Nanobody variants against a bacterial CN hydrolase domain-containing protein

Target sequence: MKTIKVGAAILNQTPLDWDGNRARIEKVLVEARTQGVSVLCLPEMCICGYGCEDAFLSPGLQETSLAVLAELLPQTRGMVATFGLPILFRNALFNTVCVVVDSQIERFVAKRFLAGDGLHY

Starting binder, numbered sequentially rather than by an antibody scheme: EVQLLESGGGEVQPGGSLRLSCAASGFTFSDYVMHWYRQAPGKQREWVSTIFDDGSSIYAESVKGRFTISRDNAKNTLYLQMSSLRAEDTAVYYCARIDLEYSDDLVWGQGTLVTVKP

Modelled complex:
């Protein structure tokens, strides 16, 4: 019988503390690997920190978020990880999840509630 | 209706360069996130690069430093400049539009074949 270990992280991310937020994510990635986690779910907005609303329209926020994501990609080797980050698109903010598989971006997904998500509410 | 048409593929020697184009129509091109994907024979389609509507971009590790994604919003055209090509880059290359409001609604082109001779 094969089993897959799934982990979810809780992080105390600080708004716009790029180095600190990245370091806390890296630590969790190392811990997840040490414990044999195959799928790691990181928090919403984990890259920039939750509560960045005033900065969300800044032209540099998206570039910096993507640069931090790019630095983290190699550290997902051998696992699936999801990263929360804001994407400004047509002057509207999307709360997105980047799904990364073995250092490869699989997709970006805007967090939308689909009624038919099998929401067994 | 949304249409994407890739071109510029062909045969090239290892270490060579190609520039792929994707002509877009049926939507306001400058408002959308655009991607390149590729699919090698017998393999699943893989992500290559993404360019956002503000010009920011991100690349797969396997192509970083060798490929450059760009867009010309005045011409409704997405580009992929490929250099230092390797046999592993042989694939059909697809451009794709992502609608972030409907994450499952990727619109794909028909693809253009790139063959890097062994």
């Amino acid at each position: 019988m094969k089993t897959i270990k799934v982990g979810a992280a809780i992080l105390n991310q600080t708004p716009l503390d790029w180095d600190g937020n990245r370091a806390r994510i890296e630590k969790v990635l190392v811990e997840a690997r040490t414990q044999g986690v195959s799928v790691l779910c990181l928090p919403e907005m984990c890259i920039c920190g939750y509560g960045c609303e005033d900065a969300f329209l800044s032209p540099g926020l998206q570039e910096t978020s993507l640069a931090v994501l790019a630095e983290l990609l190699p550290q997902t080797r051998g696992m699936v990880a999801t990263f929360g980050l804001p994407i400004l698109f047509r002057n509207a903010l999307f709360n997105t999840v980047c799904v990364v598989v073995d250092s490869q971006i699989e997709r970006f997904v805007a967090k939308r509630f689909l009624a038919g998500d099998g929401l067994h509410y | 209706e949304v249409q994407l048409l890739e071109s510029g593929g062909g045969e090239v020697q290892p270490g060579g360069s190609l520039r792929l184009s994707c002509a877009a129509s049926g939507f306001t091109f400058s408002d959308y996130v655009m991607h390149w994907y590729r699919q090698a024979p017998g393999k699943q389609r893989e992500w290559v690069s993404t360019i956002f509507d503000d010009g920011s971009s991100i690349y797969a590790e396997s192509v970083k430093g060798r490929f450059t994604i760009s867009r010309d919003n005045a011409k409704n055209t997405l580009y992929l400049q490929m250099s230092s090509l390797r046999a592993e880059d042989t694939a059909v290359y697809y451009c794709a539009r992502i609608d972030l409001e409907y994450s499952d609604d990727l619109v794909w082109g028909q693809g253009t074949l790139v063959t890097v001779k062994p």

All structures and effects on binding described here are computed predictions, not laboratory measurements.

Trial 1. Problem: The binder receives D31W and I58W. Its Asp31 rests against target Arg90, and its Ile58 against target Leu69, Ala70 and Ile105. Is predicted binding lower or higher afterwards? Solution: Much lower, so the starting binder remains the working design. The variant cannot be placed reliably on the target. Tryptophan may be too bulky for the space around position 58, but the effects of the two edits cannot be separated.

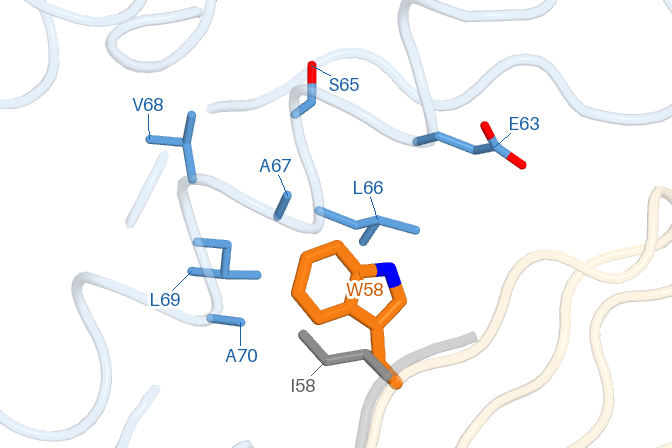
I58W overlaid on the earlier pose near target Leu66, Leu69 and Ala70, with the old side chain gray, the new one orange and target residues blue. These views use one predicted model apiece and draw its polar contacts as dashes; the discussion ignores those that don't recur across predictions.

Trial 2. Problem: I98Q changes a binder CDR3 isoleucine that only grazes target Phe89 and Phe108. Is it predicted to be favourable or unfavourable for binding? Solution: Favourable, and I98Q joins the working design. Gln98 hydrogen-bonds to the backbone of target Phe108, while binder Ile58 gains contact with target Leu66 and binder Glu101 with target Phe89. The amide probably anchors the loop in a way a hydrocarbon side chain cannot.

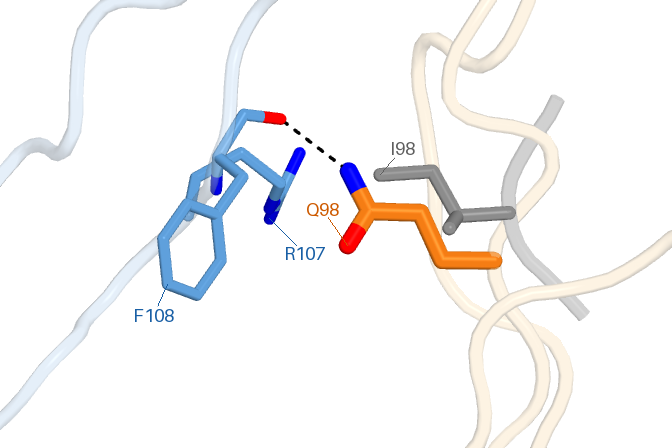
I98Q with target Arg107 and Phe108.

Trial 3. Problem: F52Y adds a hydroxyl to the binder CDR2 ring that lies against target Leu66, Ile87 and Phe108. How does this change modelled binding? Solution: It erodes binding severely, and Phe52 stays. No dependable bound arrangement emerges. This hydrophobic patch probably offers the hydroxyl neither room nor a suitable hydrogen-bond partner.

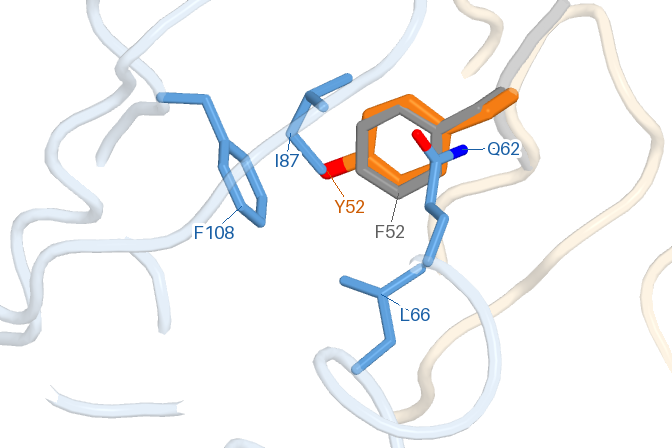
F52Y among target Gln62, Leu66, Ile87 and Phe108.

Trial 4. Problem: L100Y replaces the binder CDR3 leucine nestled among target Ile87, Phe89, Phe108 and Ala110. Is computed binding lower or higher? Solution: Lower, so Leu100 stays. Tyr100 reaches target Phe94 and hydrogen-bonds to target Thr96, but leaves target Phe108. At target Arg90, binder Asp99 loses its salt bridge and binder Asp31 trades a backbone hydrogen bond for a salt bridge. The larger ring may shift the loop at a cost its new contacts do not repay.

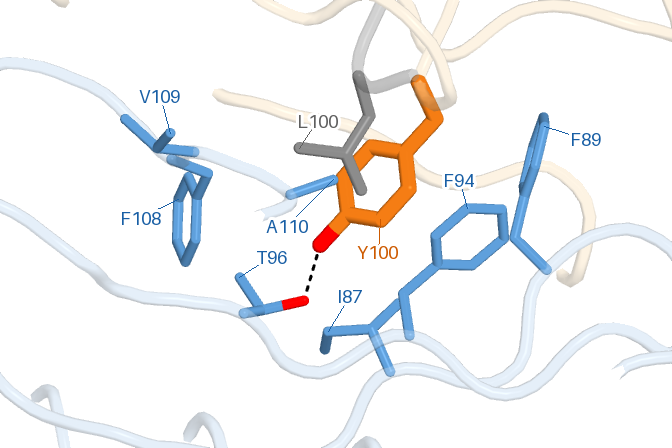
L100Y with target Ile87, Phe89, Phe94, Thr96 and Phe108.

Trial 5. Problem: Y32R and F52L come together. Binder Tyr32 brushes target Phe89 and Arg90, while binder Phe52 contacts target Leu66, Ile87 and Phe108. Is the pair expected to be favourable or unfavourable? Solution: Unfavourable, and neither is kept. Arg32 brings positive charge near target Arg90, and Leu52 gains target Gln62 but loses target Phe108. Among other shifts, binder Val33 parts from target Phe89. Charge repulsion, loss of the ring or both could be responsible.

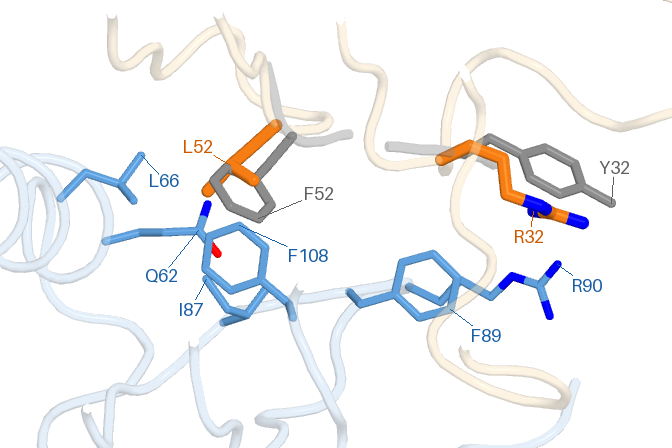
Y32R and F52L with target Leu66, Ile87, Arg90 and Phe108.

Trial 6. Problem: I58V shortens the binder CDR2 side chain touching target Leu66, Leu69, Ala70 and Ile105. What does it do to predicted binding? Solution: It leaves binding about as it is, and Ile58 stays. Val58 retains only target Leu66, and binder Glu101 loses contact with target Phe89. A smaller branched hydrophobic residue seems sufficient beside this target helix.

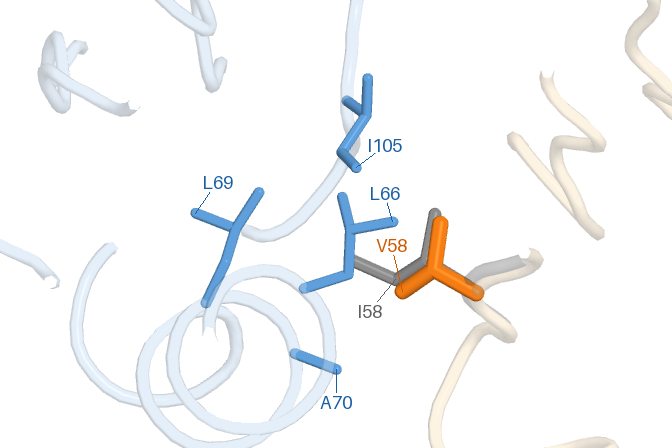
I58V beside target Leu66, Leu69, Ala70 and Ile105.

Trial 7. Problem: The edits are Y32D and E101G. Binder Tyr32 skims target Phe89 and Arg90, while binder Glu101 forms a salt bridge with that arginine and contacts target Phe89 and Phe94. Is modelled binding lower or higher? Solution: Neither; it is essentially the same, and the pair is set aside. Gly101 makes little contact, but Asp32 now pairs with target Arg90, and binder Tyr37 hydrogen-bonds to the backbone of target Ile105 and Glu106. These gains may offset the missing glutamate.

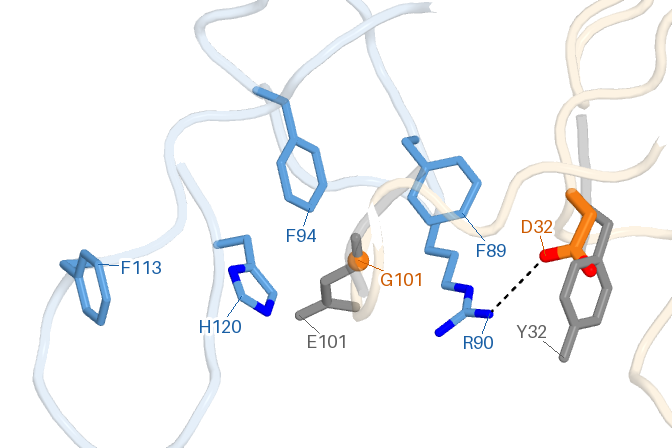
Y32D and E101G with target Phe89, Arg90 and Phe94.

Trial 8. Problem: S103D alters a binder CDR3 serine that has no consistent target contact in the working design. Is the prediction favourable or unfavourable? Solution: Neither; it looks neutral, and Ser103 stays. Asp103 only brushes target Arg107 and Val109. It forms no salt bridge, which may be why the added charge matters little.

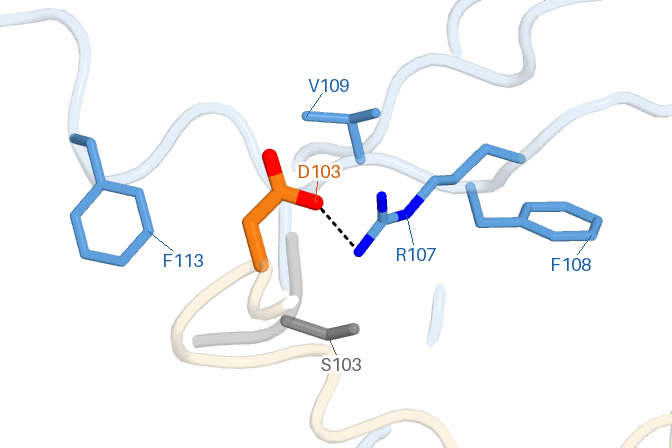
S103D near target Arg107 and Val109.

Trial 9. Problem: I58R puts arginine where the binder's isoleucine meets target Leu66, Leu69, Ala70 and Ile105. How does computed binding change? Solution: It erodes sharply, and the edit is dropped. The prediction no longer settles on a trustworthy complex. A long, charged side chain probably pays heavily for shedding water against this nonpolar surface.

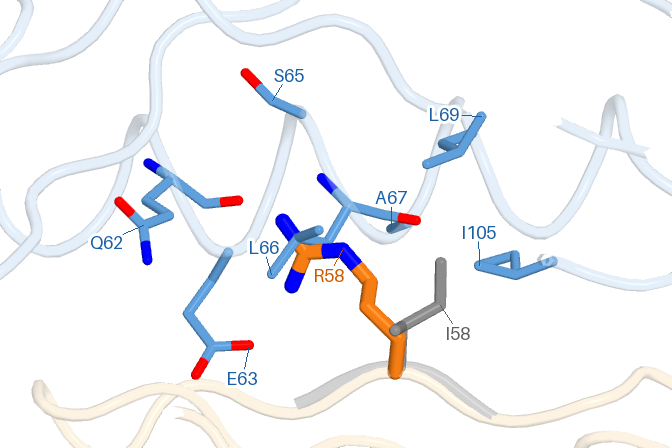
I58R overlaid on the earlier pose near target Leu66, Leu69 and Ile105.

Trial 10. Problem: T50M is paired with D105W. Binder Thr50 lightly touches target Phe108, and binder Asp105 has no regular target partner. Is predicted binding lower or higher? Solution: Lower, so both are discarded. Met50 settles against target Phe108, while Trp105 finds no lasting contact. The contacts do not explain the decline, and neither edit can be singled out.

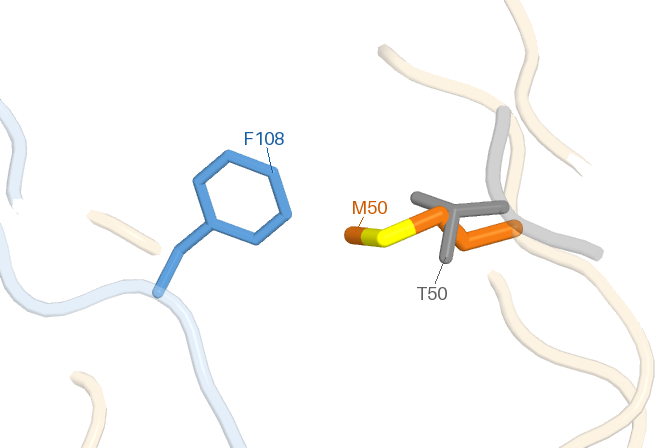
T50M beside target Phe108.

Trial 11. Problem: L100N places an amide where binder Leu100 meets target Ile87, Phe89, Phe108 and Ala110. Is this favourable or unfavourable for modelled binding? Solution: Strongly unfavourable, and Leu100 stays. The variant's position on the target becomes uncertain. Asparagine is close to leucine in size, so polarity is the likely problem. Together with L100Y, this suggests a site that needs both hydrophobicity and moderate size.

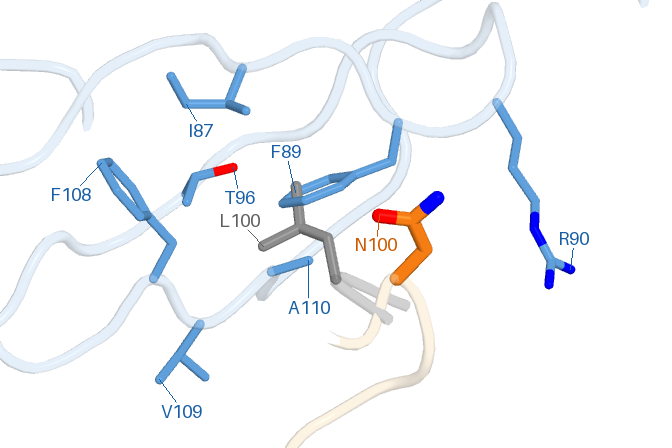
L100N among target Ile87, Phe89, Phe108 and Ala110.

Trial 12. Problem: S57L replaces a binder CDR2 serine in marginal contact with target Leu66. What happens to predicted binding? Solution: It gets a boost, and S57L joins the working design. Leu57 is just as marginal a contact, although binder Tyr37 gains a hydrogen bond to the backbone of target Glu106. Direct contacts do not explain the gain; an effect on how the binder sits is possible.

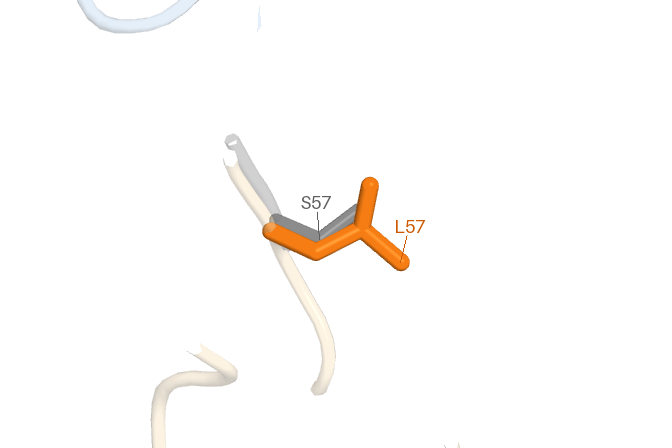
S57L, with no target residue near enough to be drawn.

Trial 13. Problem: V33I and D53M come together. Binder Val33 and Asp53 both lean on target Phe89, and the aspartate hydrogen-bonds to the backbone of target Arg90. Is computed binding lower or higher? Solution: Higher, and both enter the working design. Ile33 and Met53 keep contact with target Phe89, and Met53 lies along target Arg90 without the hydrogen bond. Binder Tyr32 now hydrogen-bonds to that arginine, and binder His35 meets target Phe108. Fuller nonpolar coverage may explain the gain, though neither edit is tested alone.

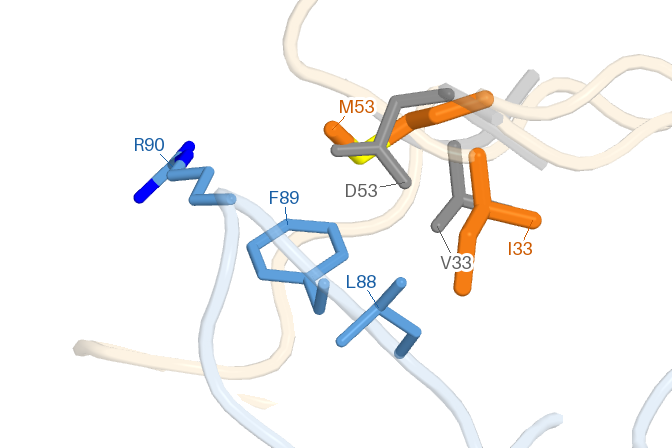
V33I and D53M with target Leu88, Phe89 and Arg90.

Trial 14. Problem: L57I changes the branching of binder Leu57, which scarcely reaches target Leu66. Is it expected to be favourable or unfavourable? Solution: Neither; it looks neutral, so Leu57 stays. Ile57 makes the same faint contact, suggesting that the exact shape of this hydrophobic side chain matters little.

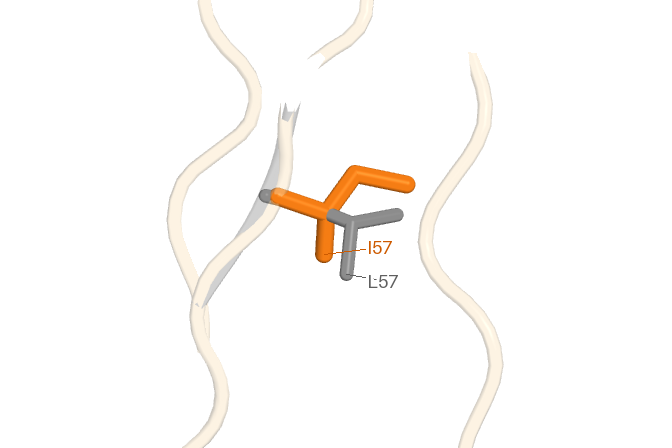
L57I, with no target residue close enough to show.

Trial 15. Problem: F52S substitutes serine for the binder ring seated against target Leu66, Ile87 and Phe108. How does modelled binding respond? Solution: It erodes, and Phe52 stays. Ser52 hydrogen-bonds to target Gln62, but binder Ser56 loses its own bond to that residue, and the ring's contacts vanish. Uncovering the hydrophobic patch is the likely cost. Serine may do less harm than tyrosine because it causes no crowding.

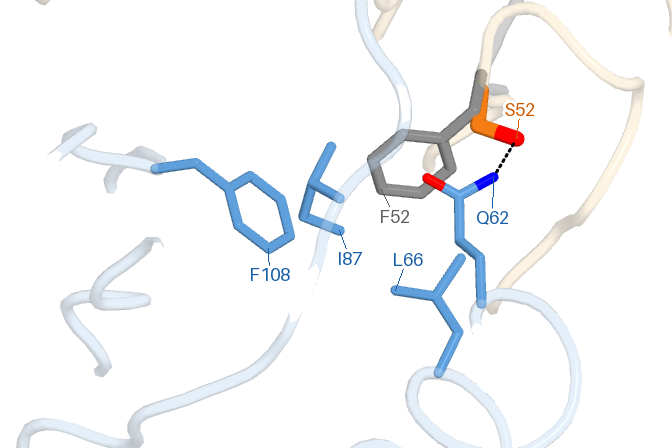
F52S with target Gln62, Leu66, Ile87 and Phe108.

Trial 16. Problem: D105S replaces binder Asp105, which in the current working design forms a salt bridge with target Arg107. Is predicted binding lower or higher? Solution: Neither; it is essentially unchanged, and Asp105 stays. Ser105 only grazes the arginine, and binder Leu106 loses contact with it. The salt bridge may add little because water competes for both charges.

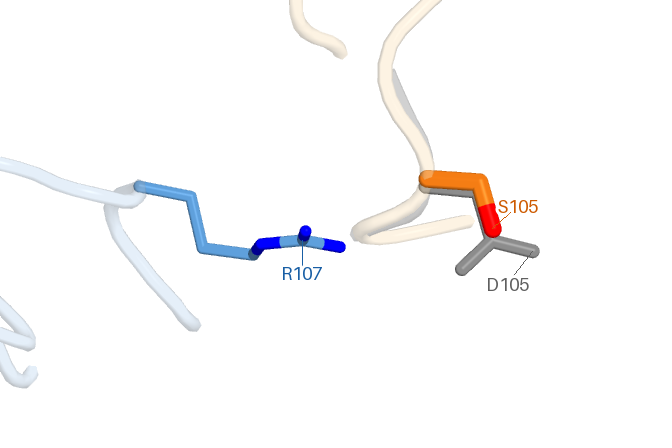
D105S beside target Arg107.

Trial 17. Problem: I58F introduces a ring where binder Ile58 contacts target Leu66, Leu69, Ala70 and Ile105. Is it favourable or unfavourable for computed binding? Solution: Unfavourable, so Ile58 stays. Phe58 touches the same residues. Elsewhere, binder Tyr32 gains contact with target Phe89 as binder Ile33 loses it, and binder Asp31 and Met53 lose interactions with target Arg90. The extra bulk may nudge the binder and loosen its fit farther away.

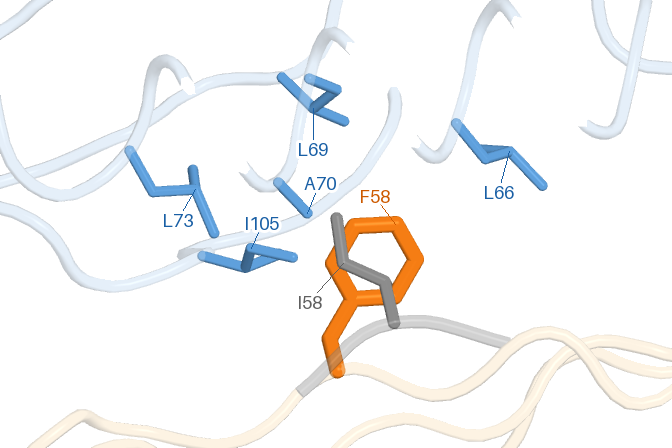
I58F with target Leu66, Leu69, Ala70, Leu73 and Ile105.

The best design overall carries V33I, D53M, S57L and I98Q, and is predicted to bind far better than the starting binder.

Final sequence: EVQLLESGGGEVQPGGSLRLSCAASGFTFSDYIMHWYRQAPGKQREWVSTIFMDGSLIYAESVKGRFTISRDNAKNTLYLQMSSLRAEDTAVYYCARQDLEYSDDLVWGQGTLVTVKP

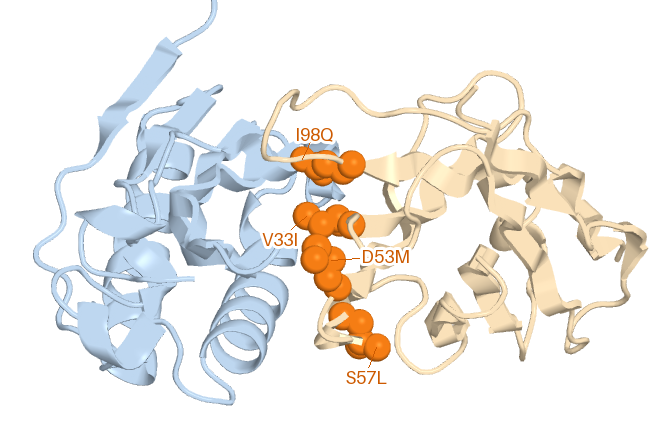
The final complex, with the target pale blue, the binder pale orange and the side chains that differ from the start as orange spheres.

Against this target, the predictions favour closely fitted hydrophobic side chains at binder positions 52, 58 and 100. Phenylalanine at 52 covers target Leu66, Ile87 and Phe108. Isoleucine or valine at 58 suits the target helix bearing Leu66, and leucine at 100 suits the target strands around Ile87, Phe89 and Phe108.

Around that core, they favour glutamine at binder position 98 to hydrogen-bond to the target backbone, and the binder pair Ile33 and Met53 beside target Phe89 and Arg90. Leucine or isoleucine is preferred at binder position 57, for reasons the contacts leave open. Adding a negative charge at binder position 103 or removing one at 105 makes little predicted difference.

The predictions argue against arginine or an aromatic ring at 58, tyrosine or serine at 52, and asparagine or tyrosine at 100. At 52 and 100, a new hydrogen bond does not appear to make up for a poorer hydrophobic fit.